# Mutating a minibinder against an archaeal SRPBCC family protein

The target was an SRPBCC family protein from Archaea.

Target sequence: MVFARTKLTIYDDVFDKSKYRKDITINYSGPNPQKFYNKTRELMVTVFKVPEEHIQEVTYTWEKSGDKQKFKFTWIVSRVYDIYTFAKIEVALEGFVEGGKGTAKIKFEPQLWSEFPQDTLFQQSIFYQLWWRLWMTLFYQKKRDRYHEFTKKITNDFAEGLKQYAEELRQGG

Starting binder: MKLKIYPYEFRIAVPNAKGDRYTYITVELEFETDDNEEDREFVREVVEEVKKLVEFFAKLYQQ

Computed backbone of the complex, before any changes:
């Protein structure tokens, strides 16, 4: 007797691969680049409108050597839309500071993920159930298109918030 | 009791009309069978049919 466990996943990159990188990169040079750590976390909560438990801090590295500091932080943010679909946004912040000045580089790569429930399928129903589920994803695609555009918008808003902060930080603060 | 587990993964990258963005469709299958030839043959048949099914739907996603 044959049983199958099945899982259907659909994901796509939010930004165009052929004309742009899959990510947005912000480069900063100026005073106090380490302050981007708190600001980046703040914007994740306020712009993506996610609770802190949906922000996973994957990497936290802060090396201090004399007057030099090197830092690298990586987060994975999950913005839930419905029971199937969420935006998965990887955010990386890295840089250094020496004598109160330095650099920071923030990269983020948004993806739209849809995961459909896993099923245990019996021998004769395997093909029918997968066929039906694939059809349901086609009808669902209109919702995915709307989530895709919204994810693009909030990611651009996040980038704009970081750019505005960079200008404020250069001007003293 | 002889249980055999056979994992399969089909992943297809579907370009949009311009070809500048991809949607990735992934179907994961894990079969649990008795250790006999009849069950293994059934798994092989299902795998081939699912592959054809995923390829068919990938074409529809390009529309």
């Amino acid at each position: 007797m044959v049983f199958a466990r099945t899982k259907l996943t659909i994901y796509d990159d939010v930004f165009d691969k052929s004309k742009y990188r899959k990510d947005i990169t912000i480069n900063y040079s100026g005073p106090n680049p380490q302050k981007f750590y708190n600001k980046t976390r703040e914007l994740m909560v306020t712009v993506f409108k996610v609770p802190e438990e949906h922000i996973q801090e994957v990497t936290y590295t802060w090396e201090k050597s004399g007057d030099k500091q090197k830092f690298k932080f990586t987060w994975i943010v999950s913005r839930v839309y419905d029971i199937y679909t969420f935006a998965k946004i990887e955010v990386a912040l890295e840089g250094f500071v020496e004598g109160g000045k330095g650099t920071a580089k923030i990269k983020f790569e948004p993806q739209l993920w849809s995961e459909f429930p896993q099923d245990t399928l019996f021998q004769q129903s395997i093909f029918y159930q997968l066929w039906w589920r694939l059809w349901m994803t086609l009808f669902y695609q209109k919702k995915r298109d709307r989530y895709h555009e919204f994810t693009k918008k909030i990611t651009n808003d996040f980038a704009e918030g970081l750019k505005q902060y960079a200008e404020e930080l250069r001007q003293g603060g | 009791m002889k249980l055999k587990i056979y994992p399969y993964e089909f992943r297809i990258a579907v370009p949009n009309a311009k070809g500048d963005r991809y949607t990735y469709i992934t179907v994961e299958l894990e079969f649990e069978t008795d250790d006999n030839e009849e069950d293994r043959e059934f798994v092989r048949e299902v795998v081939e049919e699912v592959k054809k099914l995923v390829e068919f739907f990938a074409k529809l996603y390009q529309q």

All structures and binding outcomes here were computed rather than measured, so experiments might disagree.

## Trial 1: N to R at position 16, E to I at position 32

The binder's N16, on its first strand, had no steady target contact, while E32, on its second, paired backbones with target F3. With both mutations, predicted binding went up, and this design became the parent for the next trial.

R16 formed a salt bridge with target D145, despite the target's positive R144 nearby. I32 kept the backbone bond and packed against target R5. Either gain could have helped.

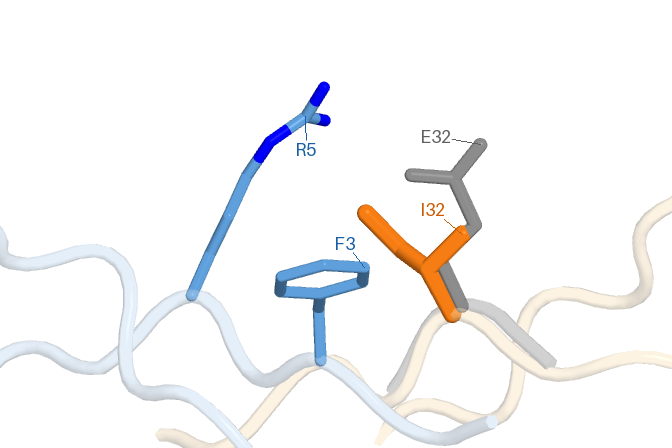
E to I at position 32 near target F3 and R5, with the old side chain gray, the new one orange and target residues blue. The close-ups each come from a single predicted structure, whose polar contacts are dashed; the text counts only contacts that most of the models share.

## Trial 2: Y to V at position 24, L to Y at position 29

On the binder's second strand, Y24 paired backbones with target Y11 and lay against it, while L29 touched target T6. I'd call this pair a predicted loser for binding, and the parent stayed.

Both new residues kept those contacts, but binder R16 lost its salt bridge and binder R21 its packing against target H148. The cost may have been indirect.

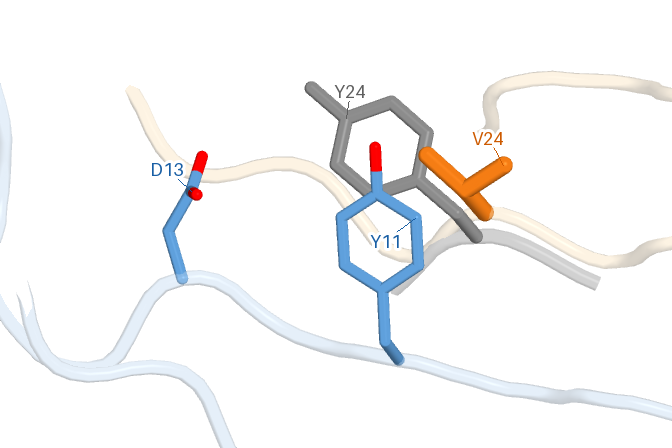
Y to V at position 24, beside target Y11 and D13.

## Trial 3: R to N at position 16, F to I at position 57

Binder R16 bridged to target D145, and F57, on the binder's helix, rested against target L134 and W135. Put simply, the mutations made the modelled binder stick less tightly, and they were dropped.

N16 gave up the salt bridge, while I57 still reached both hydrophobic partners. The missing charge, the missing ring or both could have been responsible.

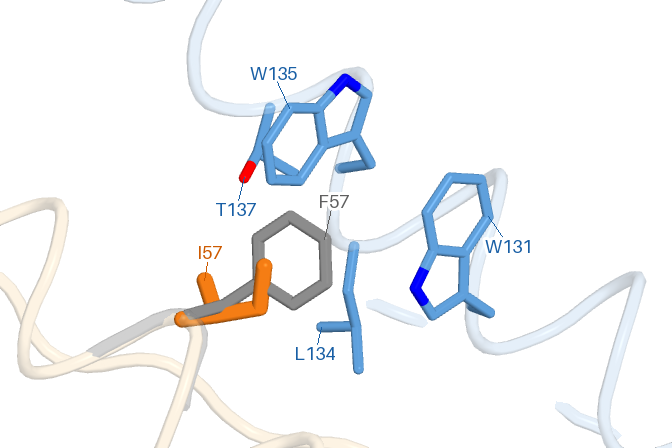
F to I at position 57, with target W131, L134, W135 and T137.

## Trial 4: F to N at position 42, L to I at position 53

Along the binder's helix, F42 touched target V2 and Q123, and L53 nestled among target F127, L130, W131 and L134. These mutations were expected to weaken binding and were not kept.

N42 had the same neighbors, while I53 lost touch with target L134. A small amide probably covered the target's nonpolar V2 less well than a phenyl ring, though neither mutation was tested alone.

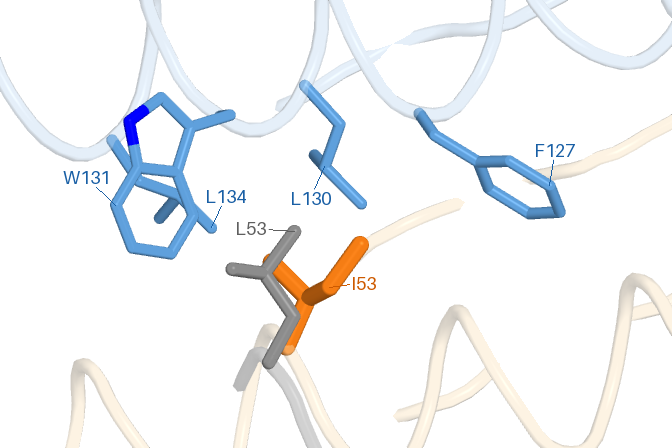
L to I at position 53, among target F127, L130, W131 and L134.

## Trial 5: E to D at position 28, E to Q at position 30

Binder E28 and E30 paired backbones with target K7 and R5 respectively, and E30 also made a salt bridge to that arginine. The variant was predicted to be about as able to bind as the parent, which stayed.

Both backbone bonds survived. Q30 replaced the salt bridge with a hydrogen bond and packing, suggesting that its charge was dispensable.

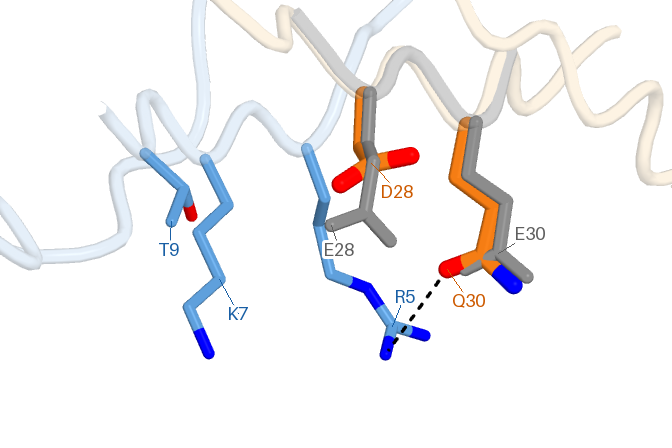
E to D at position 28 and E to Q at position 30, with target R5, K7 and T9.

## Trial 6: T to V at position 26, L to Q at position 53

Binder T26 shared a backbone hydrogen bond with target T9, while L53 sat in the target's hydrophobic helical patch. Computed binding came out roughly flat, leaving the parent in place.

V26 preserved the strand pairing. Q53 touched target F127 and W131 but lost L130 and L134. Either those contacts mattered little or the valine offset their loss.

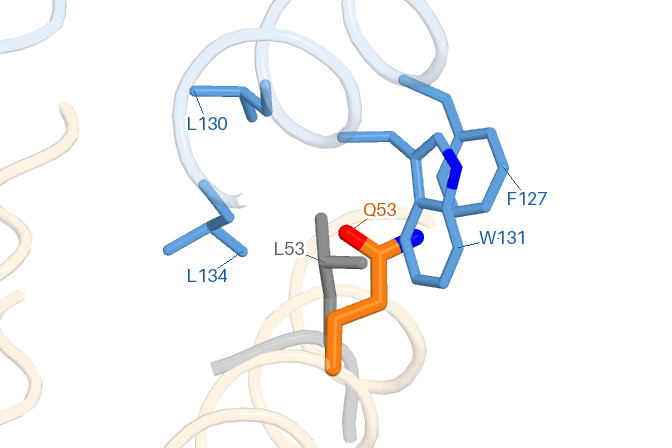
L to Q at position 53, with target F127, L130, W131 and L134.

## Trial 7: D to S at position 39, F to A at position 57

On the binder's helix, D39 hydrogen-bonded to the backbone of target M1 and touched both M1 and V2. Binder F57 met target L134 and W135. I'd call this pair a heavy loser for predicted binding, and it was discarded.

S39 kept only the hydrogen bond, and A57 reached only target L134. Shrinking both side chains likely left too little surface buried.

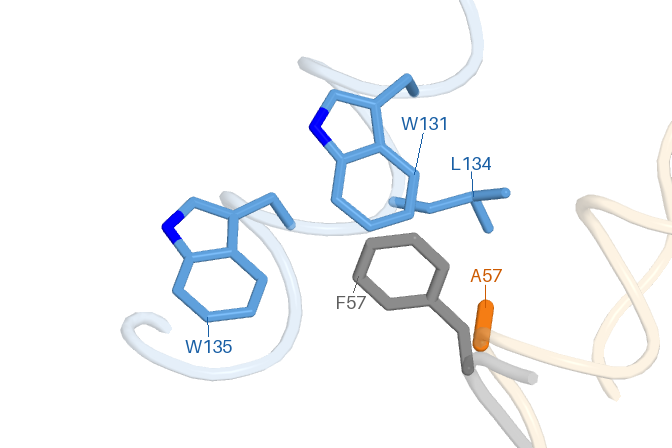
F to A at position 57, near target W131, L134 and W135.

## Trial 8: I to P at position 25, L to V at position 60

The binder's strand residue I25 only grazed target L8, T9 and L134, while its helix residue L60 touched target L138. Put simply, the mutant was predicted to stick far less tightly, so the parent stayed.

V60 still met target L138 and P25 made little contact, but binder Y61 lost its hold on target T137. Proline lacks a backbone NH and fits strands poorly, so it may have distorted the pairing. Valine is also less comfortable in a helix than leucine.

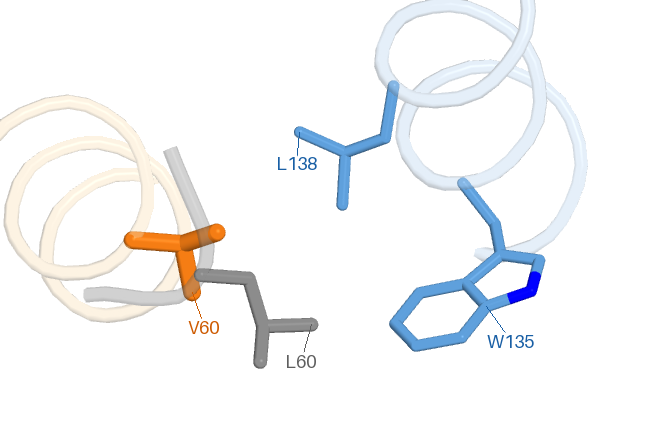
L to V at position 60, beside target W135 and L138.

## Trial 9: R to K at position 21, Y to A at position 22

Early in the binder's second strand, R21 made salt bridges to target D12 and D145, packed against D12 and H148, and hydrogen-bonded to that histidine. Binder Y22 merely brushed target Y11, D12 and D13. The variant was modelled as less able to bind and was set aside.

K21 and A22 made only glancing contacts. Lysine preserved the charge, so arginine's broad, flat tip may have mattered more, although removing the neighboring tyrosine could also have hurt.

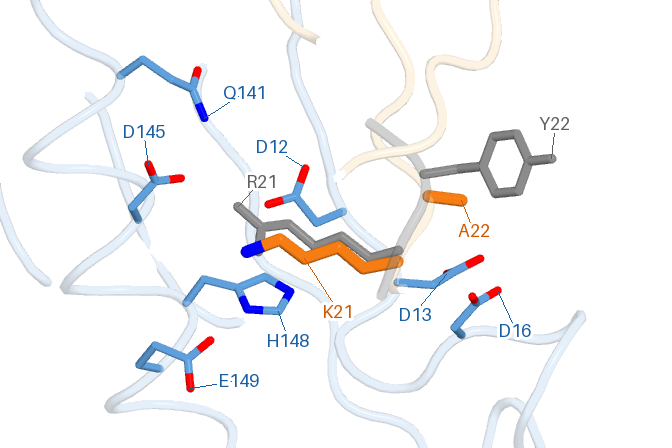
R to K at position 21 and Y to A at position 22, with target residues including D12, D145 and H148.

## Trial 10: I to V at position 25, L to Y at position 29

Binder I25 skimmed the target, and binder L29 lay against target T6. The mutations were expected to weaken binding greatly and were rejected.

Y29 added a contact with target L130, while V25 stayed peripheral and binder Y61 lost its contacts with target T137. Both designs containing Y29 had fared worse, hinting that its bulk disturbed the fit between the target's strand and helix.

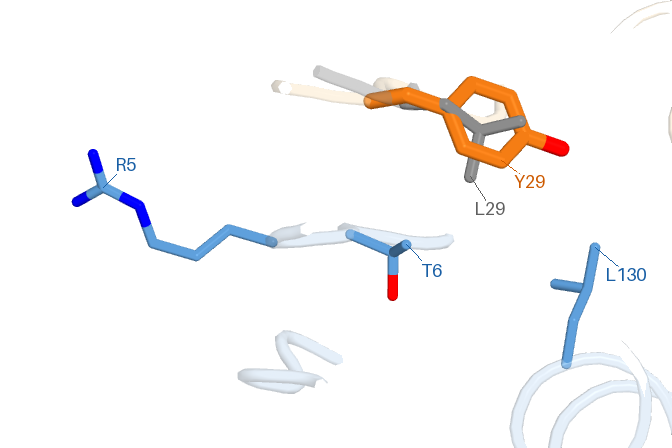
L to Y at position 29, with target R5, T6 and L130.

## Trial 11: Y to P at position 24, L to A at position 60

Binder Y24 held target Y11 through backbone pairing and packing, and binder L60 touched target L138. Predicted binding fell far below that of the parent, which was retained.

The complex could not be modelled reliably, so the new contacts were unknown. Proline at a backbone-paired position was a plausible cause, and alanine may have cost helix packing too.

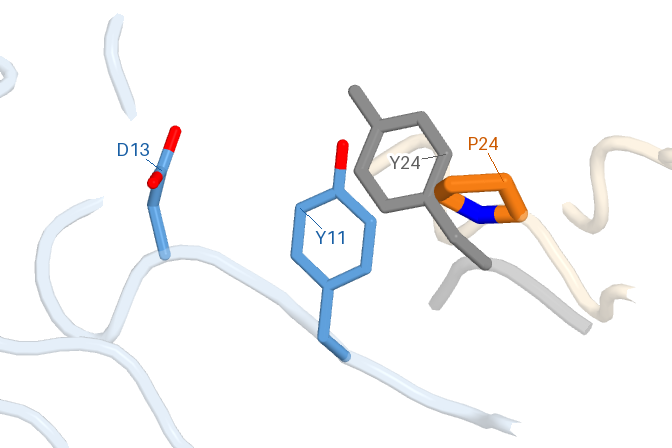
Y to P at position 24, with target Y11 and D13.

## Trial 12: E to P at position 28, F to L at position 57

Binder E28 paired backbones with target K7, while binder F57 leaned on target L134 and W135. I'd call these mutations a losing pair for computed binding, and neither was carried forward.

P28 lost that pairing, instead touching target K7 and making a backbone hydrogen bond to target T6. L57 traded target W135 for L138. An interrupted strand and a smaller hydrophobic surface were both possible costs.

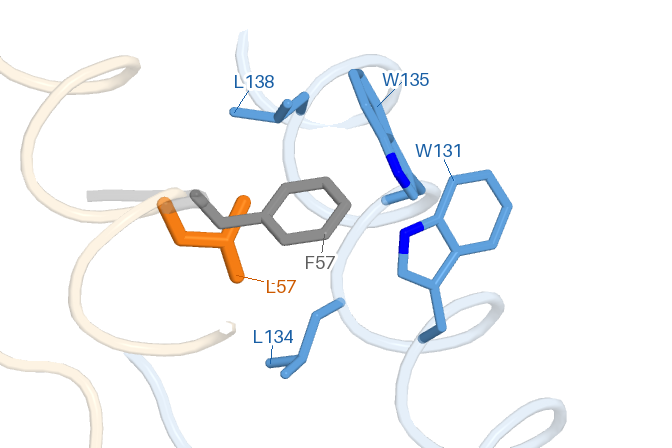
F to L at position 57, among target W131, L134, W135 and L138.

## Trial 13: R to Y at position 21, E to D at position 28

Binder R21 engaged target D12, D145 and H148, and binder E28 bonded to the backbone of target K7. Put simply, the mutations made the binder stick more tightly in the prediction, and it became the parent.

Y21 packed against target D12 and H148 without any salt bridge, and D28 kept its pairing. Binder G19 and D34 gained backbone bonds to target K17 and M1. D28 had already appeared in a neutral pair, which pointed tentatively to tyrosine's flat ring as the useful change.

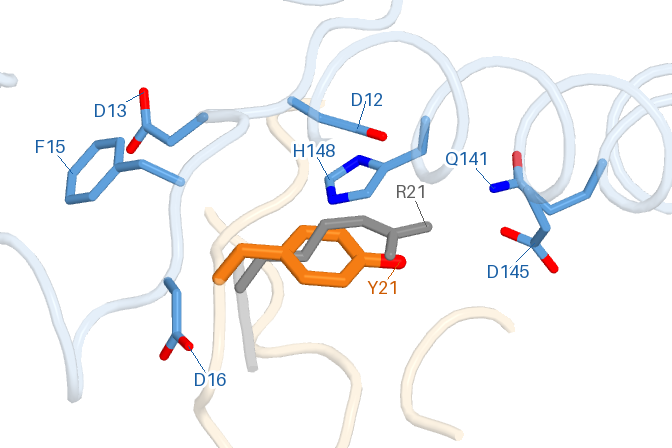
R to Y at position 21, with target residues including D12, D145 and H148.

## Trial 14: T to V at position 26, Y to L at position 61

Binder T26 paired with target T9. Near the end of the binder's helix, Y61 hydrogen-bonded to target T137 and touched T137, L138 and Q141. The mutations were expected to improve binding, and both entered the parent.

V26 kept its backbone bond and added packing against target T9 and Y11, while L61 retained only target L138 and Q141. Nonpolar fit may have outweighed the lost hydrogen bonds. V26 had been neutral alongside Q53, so its share of the gain remained unclear.

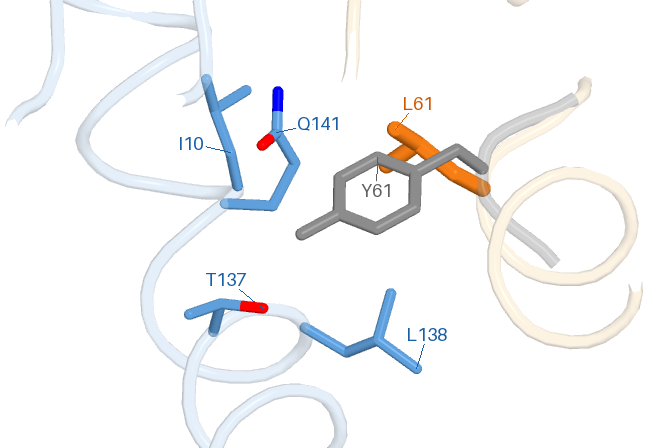
Y to L at position 61, with target I10, T137, L138 and Q141.

## Trial 15: P to N at position 7, L to M at position 53

P7, on the binder's first strand, had no lasting target contact, whereas binder L53 touched target F127, L130, W131 and L134. The variant was predicted to bind about equally well, and the parent stayed.

N7 remained out of contact, and M53 reached all of leucine's partners. Flexible, nonpolar methionine seemed a fair substitute.

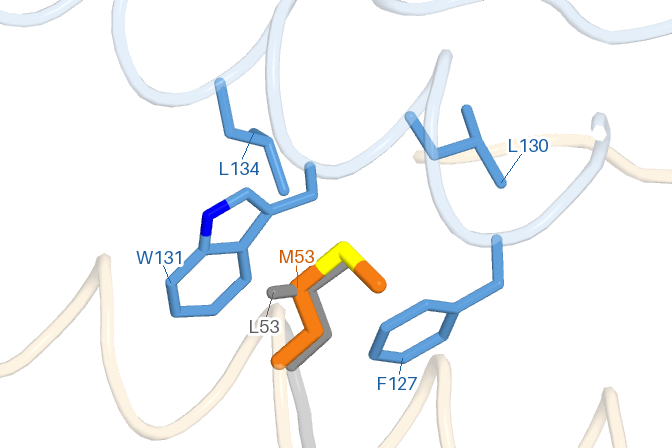
L to M at position 53, among target F127, L130, W131 and L134.

## Trial 16: K to Q at position 18, E to D at position 30

The binder's loop residue K18 had no stable target partner, while its E30 held target R5 by a backbone bond and a salt bridge. Modelled binding was about level with the parent, so neither mutation was adopted.

Q18 found no partner either. D30 kept only the backbone bond, again suggesting that this salt bridge added little.

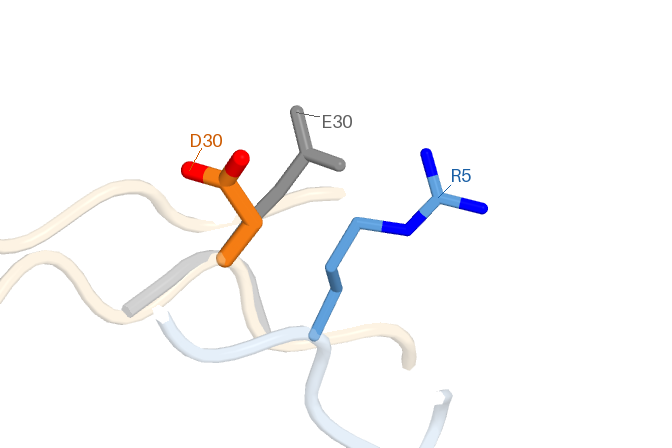
E to D at position 30, beside target R5.

## Trial 17: Y to F at position 24, E to H at position 49

Binder Y24 held target Y11 and, in this parent, hydrogen-bonded to target D13. On the binder's helix, E49 touched target F127. I'd call the pair neutral for predicted binding, and the parent stood.

F24 lost only the bond to target D13, and H49 still met target F127. The tyrosine hydroxyl appeared optional.

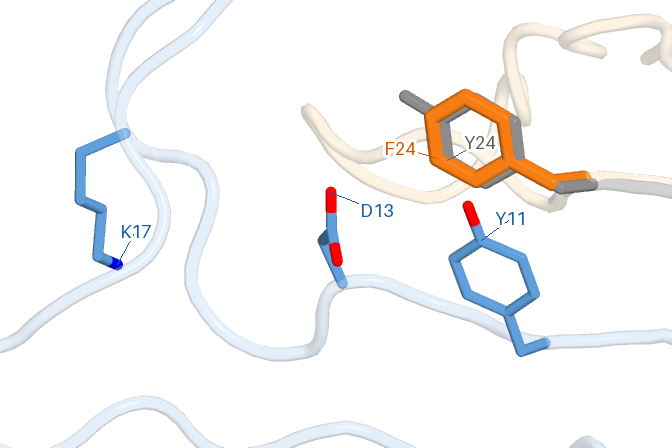
Y to F at position 24, with target Y11, D13 and K17.

## Trial 18: D to N at position 20, T to Y at position 23

On the binder's second strand, D20 paired backbones with target D16 and formed a salt bridge with target K19. Binder T23 touched and hydrogen-bonded to target D12. Put simply, the modelled mutant stuck far less tightly, and it was dropped.

All those polar bonds vanished, with N20 merely touching target D16. Y23 packed against target I10, D12 and Q141 and hydrogen-bonded to the last, but binder L60 and L61 lost target L138 and Q141 respectively. The larger ring may have crowded the helix end, compounding the polar losses.

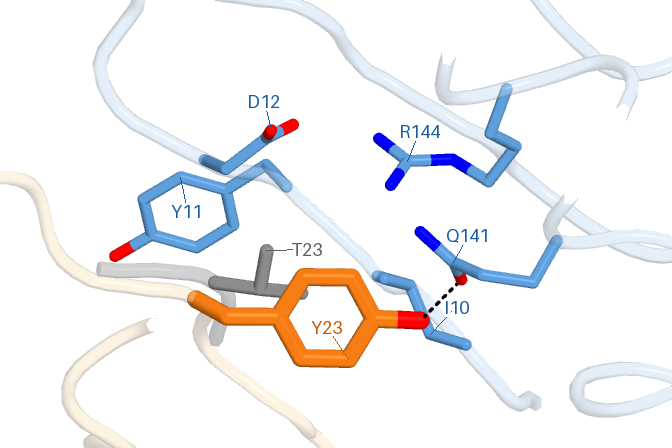
T to Y at position 23, with target I10, Y11, D12, Q141 and R144.

## Trial 19: D to P at position 28, F to L at position 57

Binder D28 paired with target K7, and binder F57 now touched target W131, L134, W135 and L138. The mutations were expected to weaken binding, so the parent remained.

P28 again gave up backbone pairing with target K7, and L57 lost target W131. As in trial 12, either change could have explained the decline.

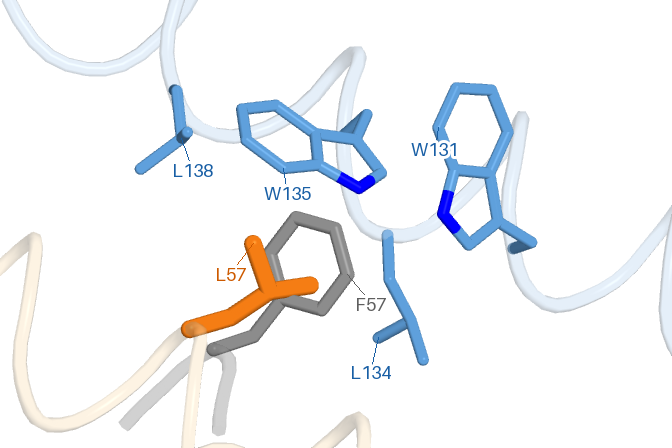
F to L at position 57, with target W131, L134, W135 and L138.

## The final design

The best design came from trial 14 and was predicted to bind far better than the start. It carried R16 and I32 from trial 1, Y21 and D28 from trial 13, and V26 and L61 from trial 14.

Final binder: MKLKIYPYEFRIAVPRAKGDYYTYIVVDLEFITDDNEEDREFVREVVEEVKKLVEFFAKLLQQ

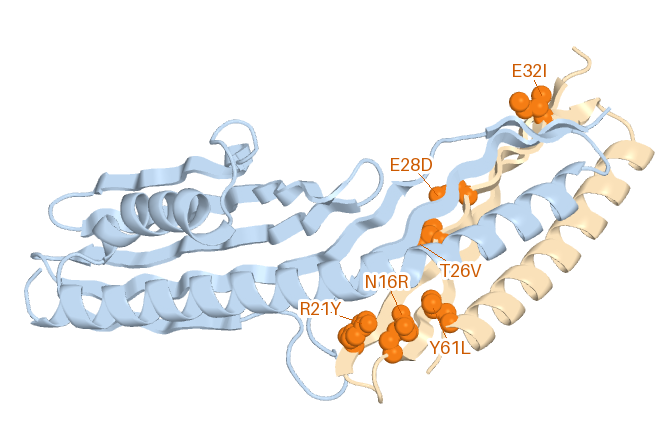
The final complex, with the target pale blue, the binder pale orange and side chains that differ from the start as orange spheres.

## What this target wants from a binder

The predictions favored an unbroken binder strand, with positions 22, 24, 26, 28, 30 and 32 pairing backbones with target D13, Y11, T9, K7, R5 and F3. The better designs had an aromatic ring at 24 and nonpolar, beta-branched residues at 26 and 32. Position 28 accepted either acid, and 30 did not seem to need a charge. Near the strand's start, the favored binder combined arginine at 16 for target D145, aspartate at 20 for target K19, tyrosine at 21 for target H148 and a small threonine at 23 for target D12.

They also favored a hydrophobic helix face on the binder: phenylalanine at 42 against target V2, then leucine or methionine at 53, phenylalanine at 57 and leucines at 60 and 61 along the target's helical surface from F127 to Q141.

Because mutations came in pairs, each individual preference remained an inference. Still, the predictions argued against proline in the binder's pairing strand, bulky tyrosine at 23 or 29, and smaller side chains at 42, 57 or 60.